Q: The target is a DUF4286 family protein from Rufibacter.

Target sequence: MILFNETVSIDNTVAAEWLQWMQETHIPAVMATTYFLNFQIAKVMEEEETGGSTYAIQYYARHMDDLLEYHREHDQDMQARMQAKYPGQYVAFRTVLEVVEKSDKQ

Starting minibinder: MRRRRRRRRRYRRVRVRLKVPITLPIAGSGRRVRVTITVEISQLDPDDEDSVRWHLLQLRKALRARGVDDESIEEVLRRVLEALQ

Here is the predicted structure of the unmutated complex.
Amino acid sequence: MILFNETVSIDNTVAAEWLQWMQETHIPAVMATTYFLNFQIAKVMEEEETGGSTYAIQYYARHMDDLLEYHREHDQDMQARMQAKYPGQYVAFRTVLEVVEKSDKQ
Amino acid sequence: MRRRRRRRRRYRRVRVRLKVPITLPIAGSGRRVRVTITVEISQLDPDDEDSVRWHLLQLRKALRARGVDDESIEEVLRRVLEALQ
Repeated sequence: MILFNETVSIDNTVAAEWLQWMQETHIPAVMATTYFLNFQIAKVMEEEETGGSTYAIQYYARHMDDLLEYHREHDQDMQARMQAKYPGQYVAFRTVLEVVEKSDKQ
Repeated sequence: MRRRRRRRRRYRRVRVRLKVPITLPIAGSGRRVRVTITVEISQLDPDDEDSVRWHLLQLRKALRARGVDDESIEEVLRRVLEALQ
């Protein structure tokens, strides 16, 4: 199982609108490509005021090939949508991880 | 809505997209792993110093939150600054 992690820091003046758009539009569009099994989005707890709020959006793919195909077919369009809506208002970076262990607990 | 330059002479907006190999230690093993991260900064004006500083500050914070060590963070920031030239 592959974890595709996007870390996004979004300008505080639009963070609430961006989060709503993420939950109602962007993440559903990513999931609709069917390359990911599930997702979670979490806010990074921060001690320092920087004018931005940081979120981790985590997508789980069954195999690396699914993520590679998503990148080839959809990723450019999905990133272009966010850039068009929030120009100059965020920075993102992405990490690809192999899931070594995941608890289904409680 | 955030500050943007109103003018003037022709200025450019730059999208930064970099793949940066970094090396991370694996806790408890003494081994290290190489990870390639993709850094993406939404369109910014390289001549807007406040905007550049804001984006670098957010990137530093985001990398630290993901557990990237300070030496690797500074390398990423340096490459971003180079890409803005």

A: The structures and binding outcomes discussed here are model predictions, not measurements.

Q: What does the binder mutation H55N do?

A: It underperforms the starting design in silico. His55, on the binder's second helix, rests against the target's Gly88 and hydrogen-bonds to its backbone. With asparagine, the model cannot place the binder reliably, suggesting that the ring's fit matters.

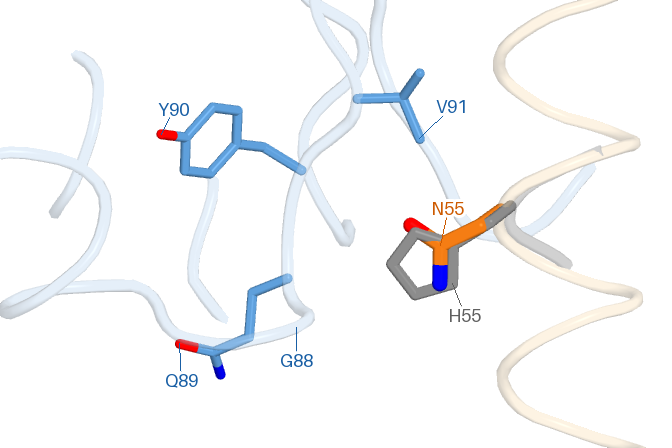
H55N near target Gly88 and Val91, with the old side chain gray, the new one orange and target residues blue. Each close-up shows one of several predicted models, with close polar atoms joined by dashes; the text follows the consensus of the predictions, so the two can differ.

Q: And E40I, on the binder's second strand?

A: This mutant outperforms the start in silico and becomes the current lead. Glu40 offers only backbone hydrogen bonding to the target's Ala92. Isoleucine keeps that and packs against target Ala92 and Arg94, probably helped by a branched shape that suits strands.

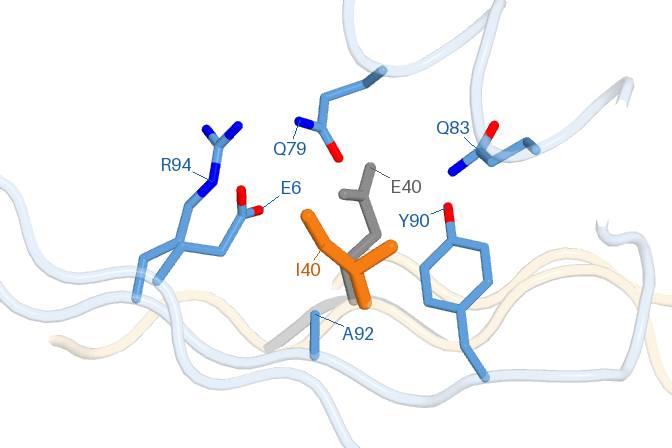
E40I near target Ala92 and Arg94.

Q: How does L59N fare?

A: It underperforms the current lead in silico by a wide margin. Leu59, on the second helix, lies against the target's Val91, whereas the mutant has no dependable pose. A polar amide likely suits this hydrophobic spot poorly.

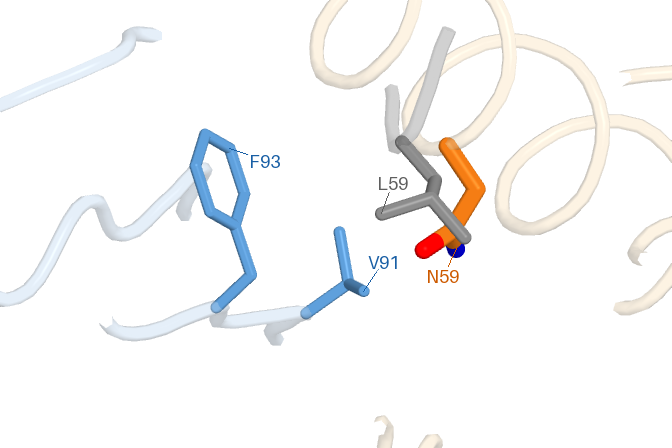
L59N laid onto the earlier pose, near target Val91 and Phe93.

Q: What about R13Q with H55Y?

A: In silico, the pair underperforms badly. The binder's loop residue Arg13 only grazes target Pro87 and Gly88, while His55 bonds to Gly88. Docking becomes uncertain. Losing the histidine is the likelier cause, though neither mutation is isolated.

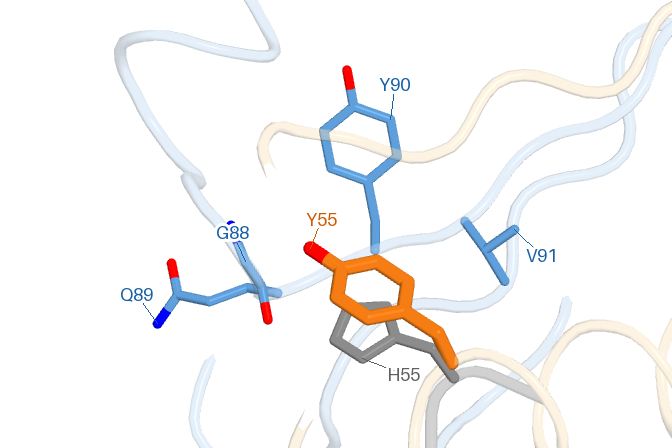
H55Y near target Gly88 and Tyr90.

Q: What happens with R17Q, on the first strand?

A: It ties with the current lead in silico and is not kept. Arg17 forms a salt bridge with the target's Asp75 but sits near its like-charged Arg94. Glutamine merely brushes target Gln79, so lost attraction and relieved repulsion may cancel.

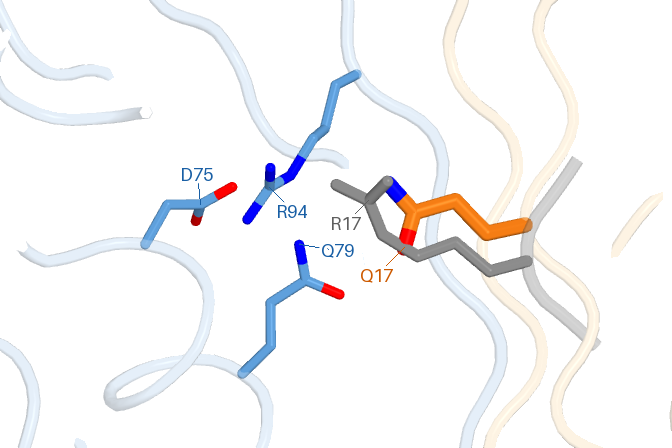
R17Q near target Asp75, Gln79 and Arg94.

Q: And P21D, I40G, Q43E and R66E together?

A: They underperform in silico. Binder position 21 has no lasting target contact, and 43 stays against target Pro87. Glu66 keeps the contact with target Phe93 and adds a hydrogen bond to Thr7, but Gly40 gives up the packing on Ala92 and Arg94. That loss may contribute, though the blame cannot be assigned.

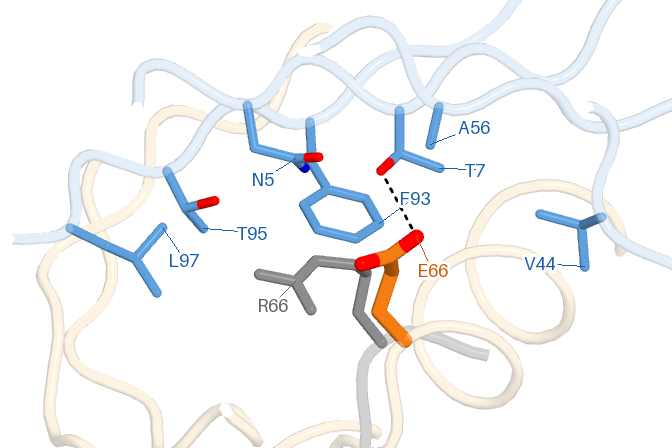
R66E near target Thr7 and Phe93.

Q: How does R17H compare?

A: It performs about the same in silico, so Arg17 stays. Like glutamine, histidine drops the salt bridge to target Asp75 and just skims Gln79. The bridge appears dispensable.

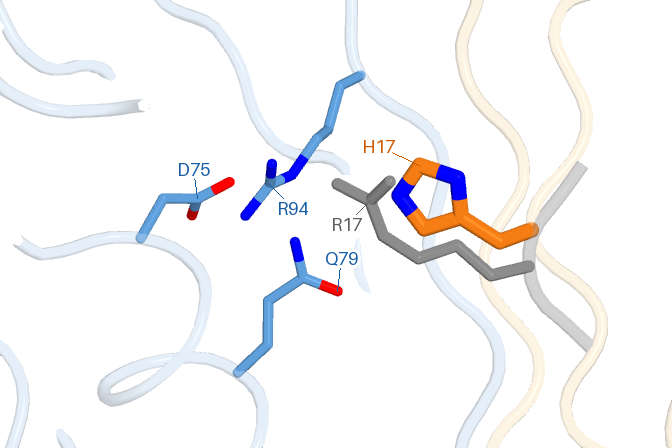
R17H near target Asp75, Gln79 and Arg94.

Q: What comes of Q43D with I73V?

A: The mutant outperforms the current lead in silico and replaces it. Asp43, on the second strand, touches target Pro87 as glutamine does, and position 73, on the third helix, has no regular target contact. The contacts do not explain the gain.

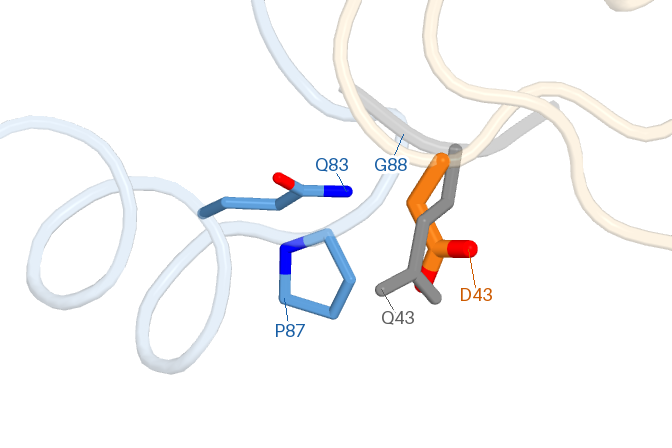
Q43D near target Pro87 and Gly88.

Q: What about K61Y, on the second helix?

A: It underperforms in silico. Lys61 reaches an acidic target loop, forming a salt bridge with Glu47 and hydrogen bonds with Glu48, Thr50 and Gly52. Tyrosine packs against target Val44, Glu46, Thr50 and Thr54 but makes none of those bonds. The loop seems to prefer a flexible, positively charged partner.

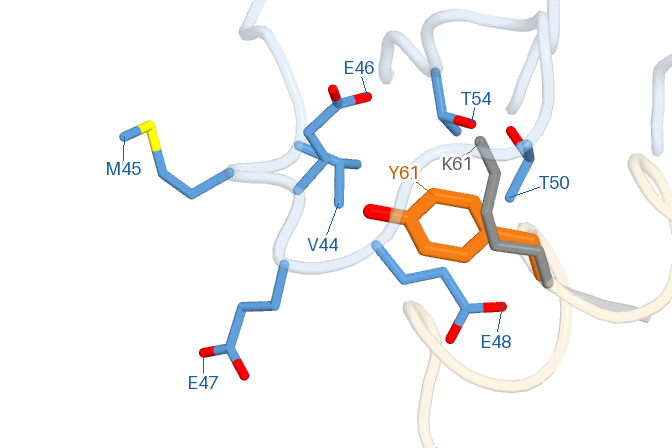
K61Y near target Glu46, Glu47 and Thr50.

Q: And A27G?

A: The mutant draws level in silico and is set aside. Neither residue at this binder loop position engages the target consistently.

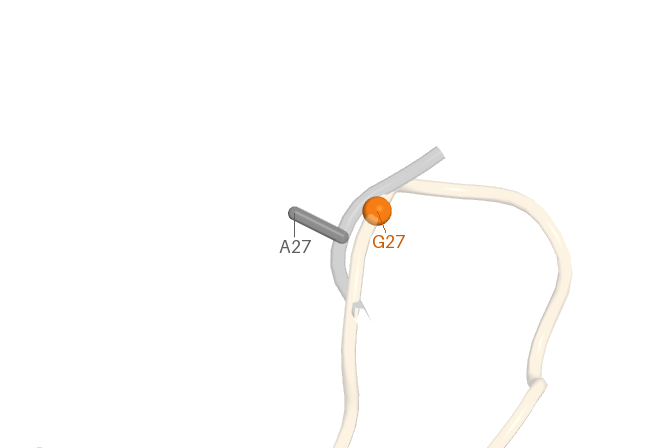
A27G, with no target residue close enough to draw.

Q: How do I40L and S42N do together?

A: They underperform in silico. Leu40 still pairs with target Ala92 and packs on Arg94. Ser42 touches target Gln83 and Tyr90 and bonds to Gly88; asparagine trades the Tyr90 packing for a hydrogen bond. Elsewhere, binder Gln58 loses its bond to target Ser9, and Lys61 its bond to Glu48. Either mutation could be responsible.

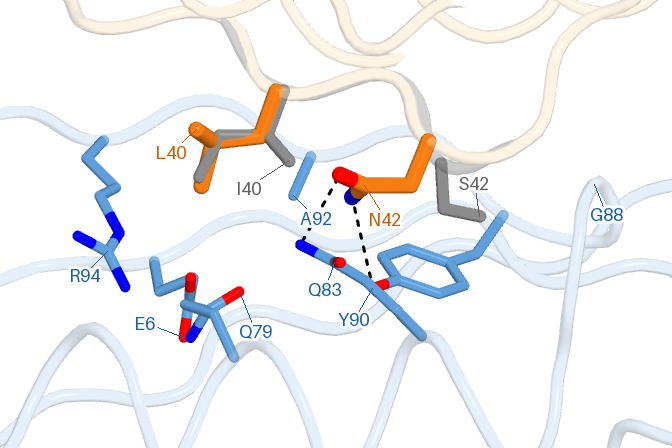
S42N and I40L near target Gln83, Tyr90, Ala92 and Arg94.

Q: What does L59V do?

A: It outperforms the current lead in silico and is carried forward. Leucine here touches target Val91 and Phe93, valine only Phe93. However, binder Val39 now also meets Phe93, and Trp54 gains a hydrogen bond to target Gly51. A smaller side chain that remains hydrophobic may let the helix settle better.

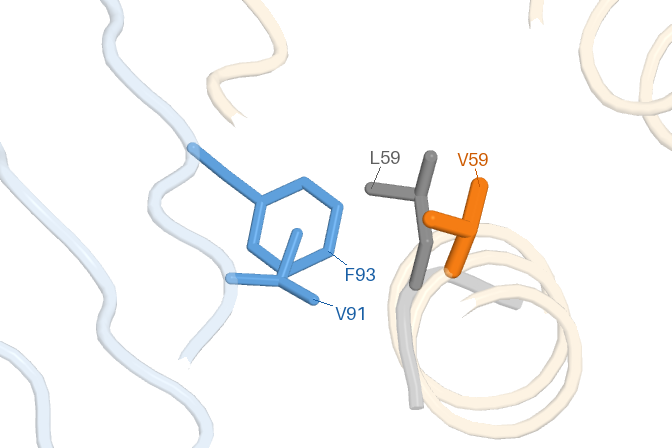
L59V near target Val91 and Phe93.

Q: And T38D, on the second strand?

A: It underperforms sharply in silico. Asp38 retains threonine's backbone pairing with target Arg94 and even packs against it, so the contacts offer no explanation. Aspartate's low preference for strands is one possibility.

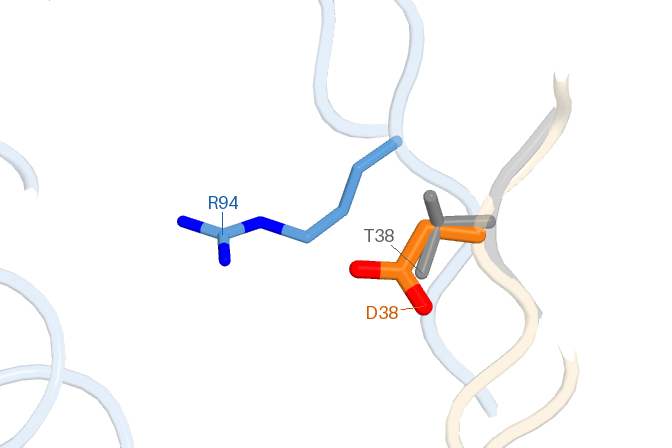
T38D near target Arg94.

Q: What about T36V, H55K, V59T and R66H?

A: This mutant underperforms heavily in silico. In the current lead, Thr36 hardly reaches the target, His55 contacts its Gly88 and Val91, Val59 its Phe93, and Arg66 its Thr7. No reliable complex emerges after the mutations. Replacing His55 and making position 59 polar both echo earlier setbacks.

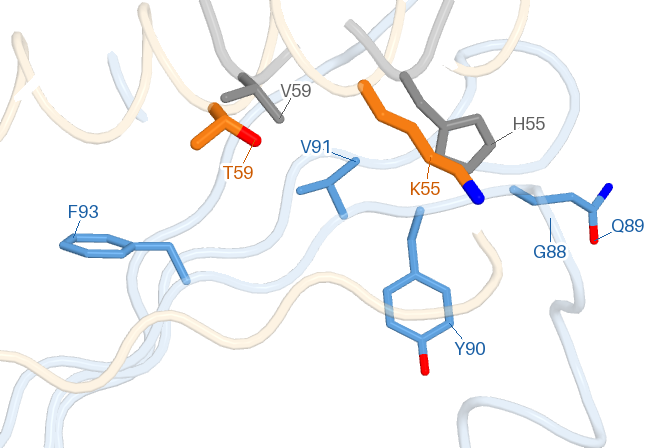
H55K and V59T near target Gly88, Val91 and Phe93.

Q: And L24M, R32L, S42D and R66M?

A: Together they outperform the current lead in silico, and all are kept. Binder positions 24 and 32 stay clear of the interface, and Asp42 preserves serine's contacts with target Gln83, Gly88 and Tyr90. Met66 swaps a hydrogen bond to target Thr7 for packing on Thr7 and Phe93, which binder Leu63 now touches too. Fuller hydrophobic cover of Phe93 is a plausible reason, though not separately tested.

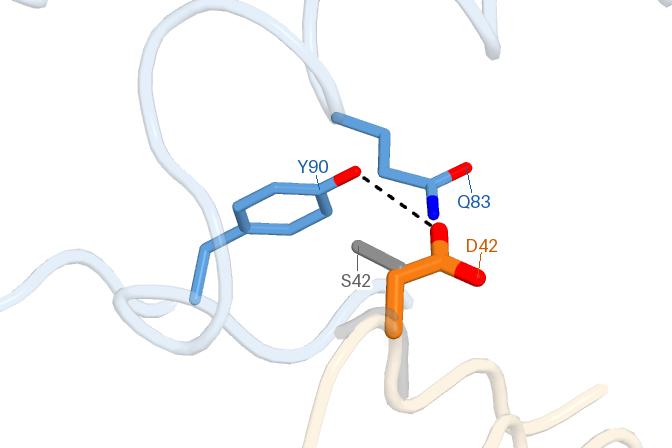
S42D near target Gln83 and Tyr90.

Q: How about V39R, H55R, Q58I and A65G?

A: The combination underperforms in silico by a large margin. It removes Val39 from target Phe93, His55 from Gly88, and Gln58's hydrogen bonds to Thr50, while Ala65 only grazes target Val44. The model finds no trustworthy pose, and several of these losses could account for that.

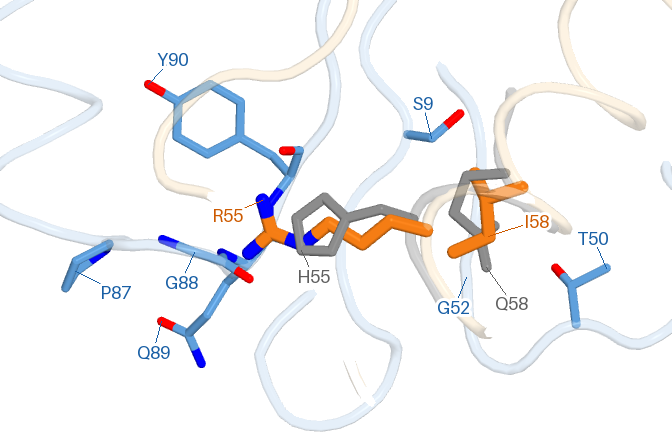
Q58I and H55R laid onto the earlier pose, near target Ser9, Thr50 and Gly88.

Q: What does G28P do?

A: It outperforms the current lead in silico and takes its place. Neither residue makes lasting contact with the target, so any benefit is probably indirect, perhaps from proline stiffening this binder loop.

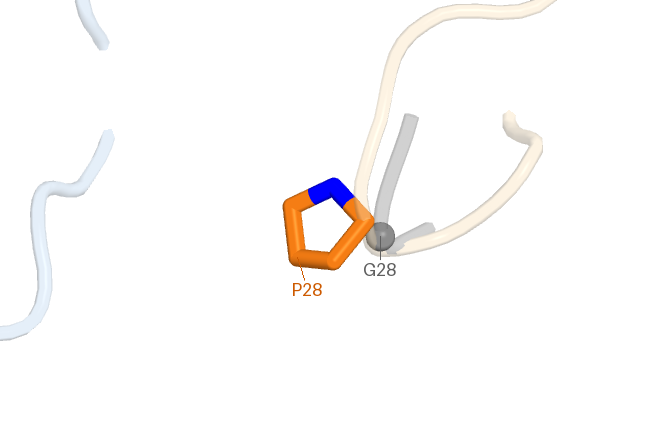
G28P, with no target residue near enough to show.

Q: And R17E, I40G, L57A and M66R?

A: In silico, they underperform severely. Glu17 exchanges a hydrogen bond to target Gln79 for a salt bridge with Arg94, and Ala57 still touches target Thr50. But Gly40 loses its packing on Arg94, and both Arg66 and Leu63 are off target Phe93. The new charge pair apparently cannot make up for the other changes.

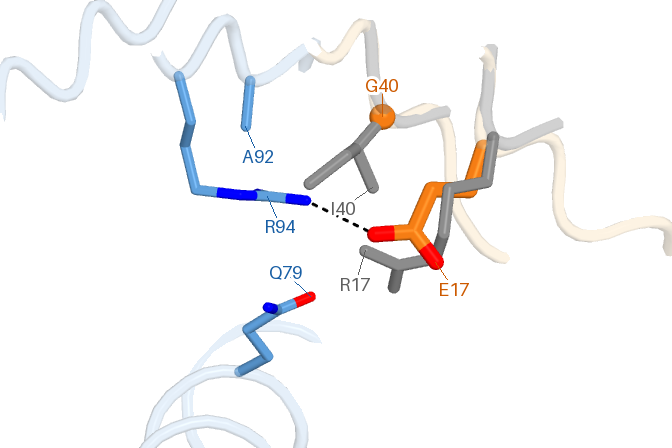
I40G and R17E near target Gln79, Ala92 and Arg94.

Q: Which design is best overall?

A: The one carrying L24M, G28P, R32L, E40I, S42D, Q43D, L59V, R66M and I73V. It far outperforms the start in silico, with a confidently predicted interface.

Final sequence: MRRRRRRRRRYRRVRVRLKVPITMPIAPSGRLVRVTITVIIDDLDPDDEDSVRWHLLQVRKALRAMGVDDESVEEVLRRVLEALQ

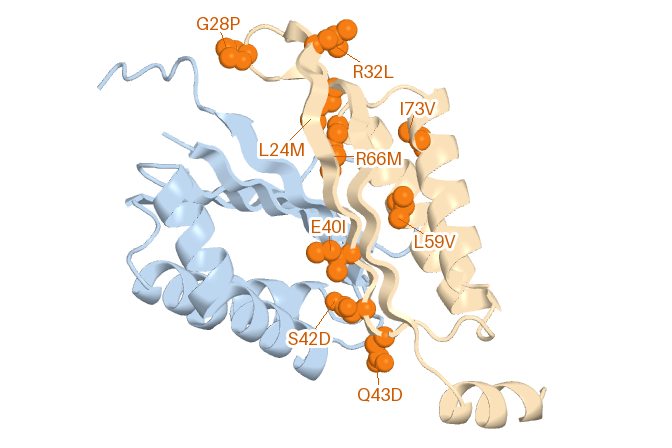
The final complex, with the target pale blue, the binder pale orange and side chains that differ from the start as orange spheres.

Q: What does this target want from a binder?

A: The predictions favor a binder strand that pairs with the target's Gly88, Ala92 and Arg94 through the backbone, with threonine at 38 and isoleucine at 40. They also favor hydrophobic cover for target Phe93, supplied by binder Ile37, Val39, Val59, Ala62, Leu63 and Met66.

Along the binder's helix, the preferred design keeps Trp54 against target Ile10 and Tyr90, His55 on Gly88, Gln58 hydrogen-bonded to Thr50, and Lys61 at the acidic loop. Binder position 17 tolerates glutamine or histidine, and proline is favored at 28, away from the interface.

The predictions argue against replacing His55, putting a polar residue at 59, or using aspartate at 38 or tyrosine at 61. Glycine at 40 also looks unfavorable, though it appears only alongside other mutations.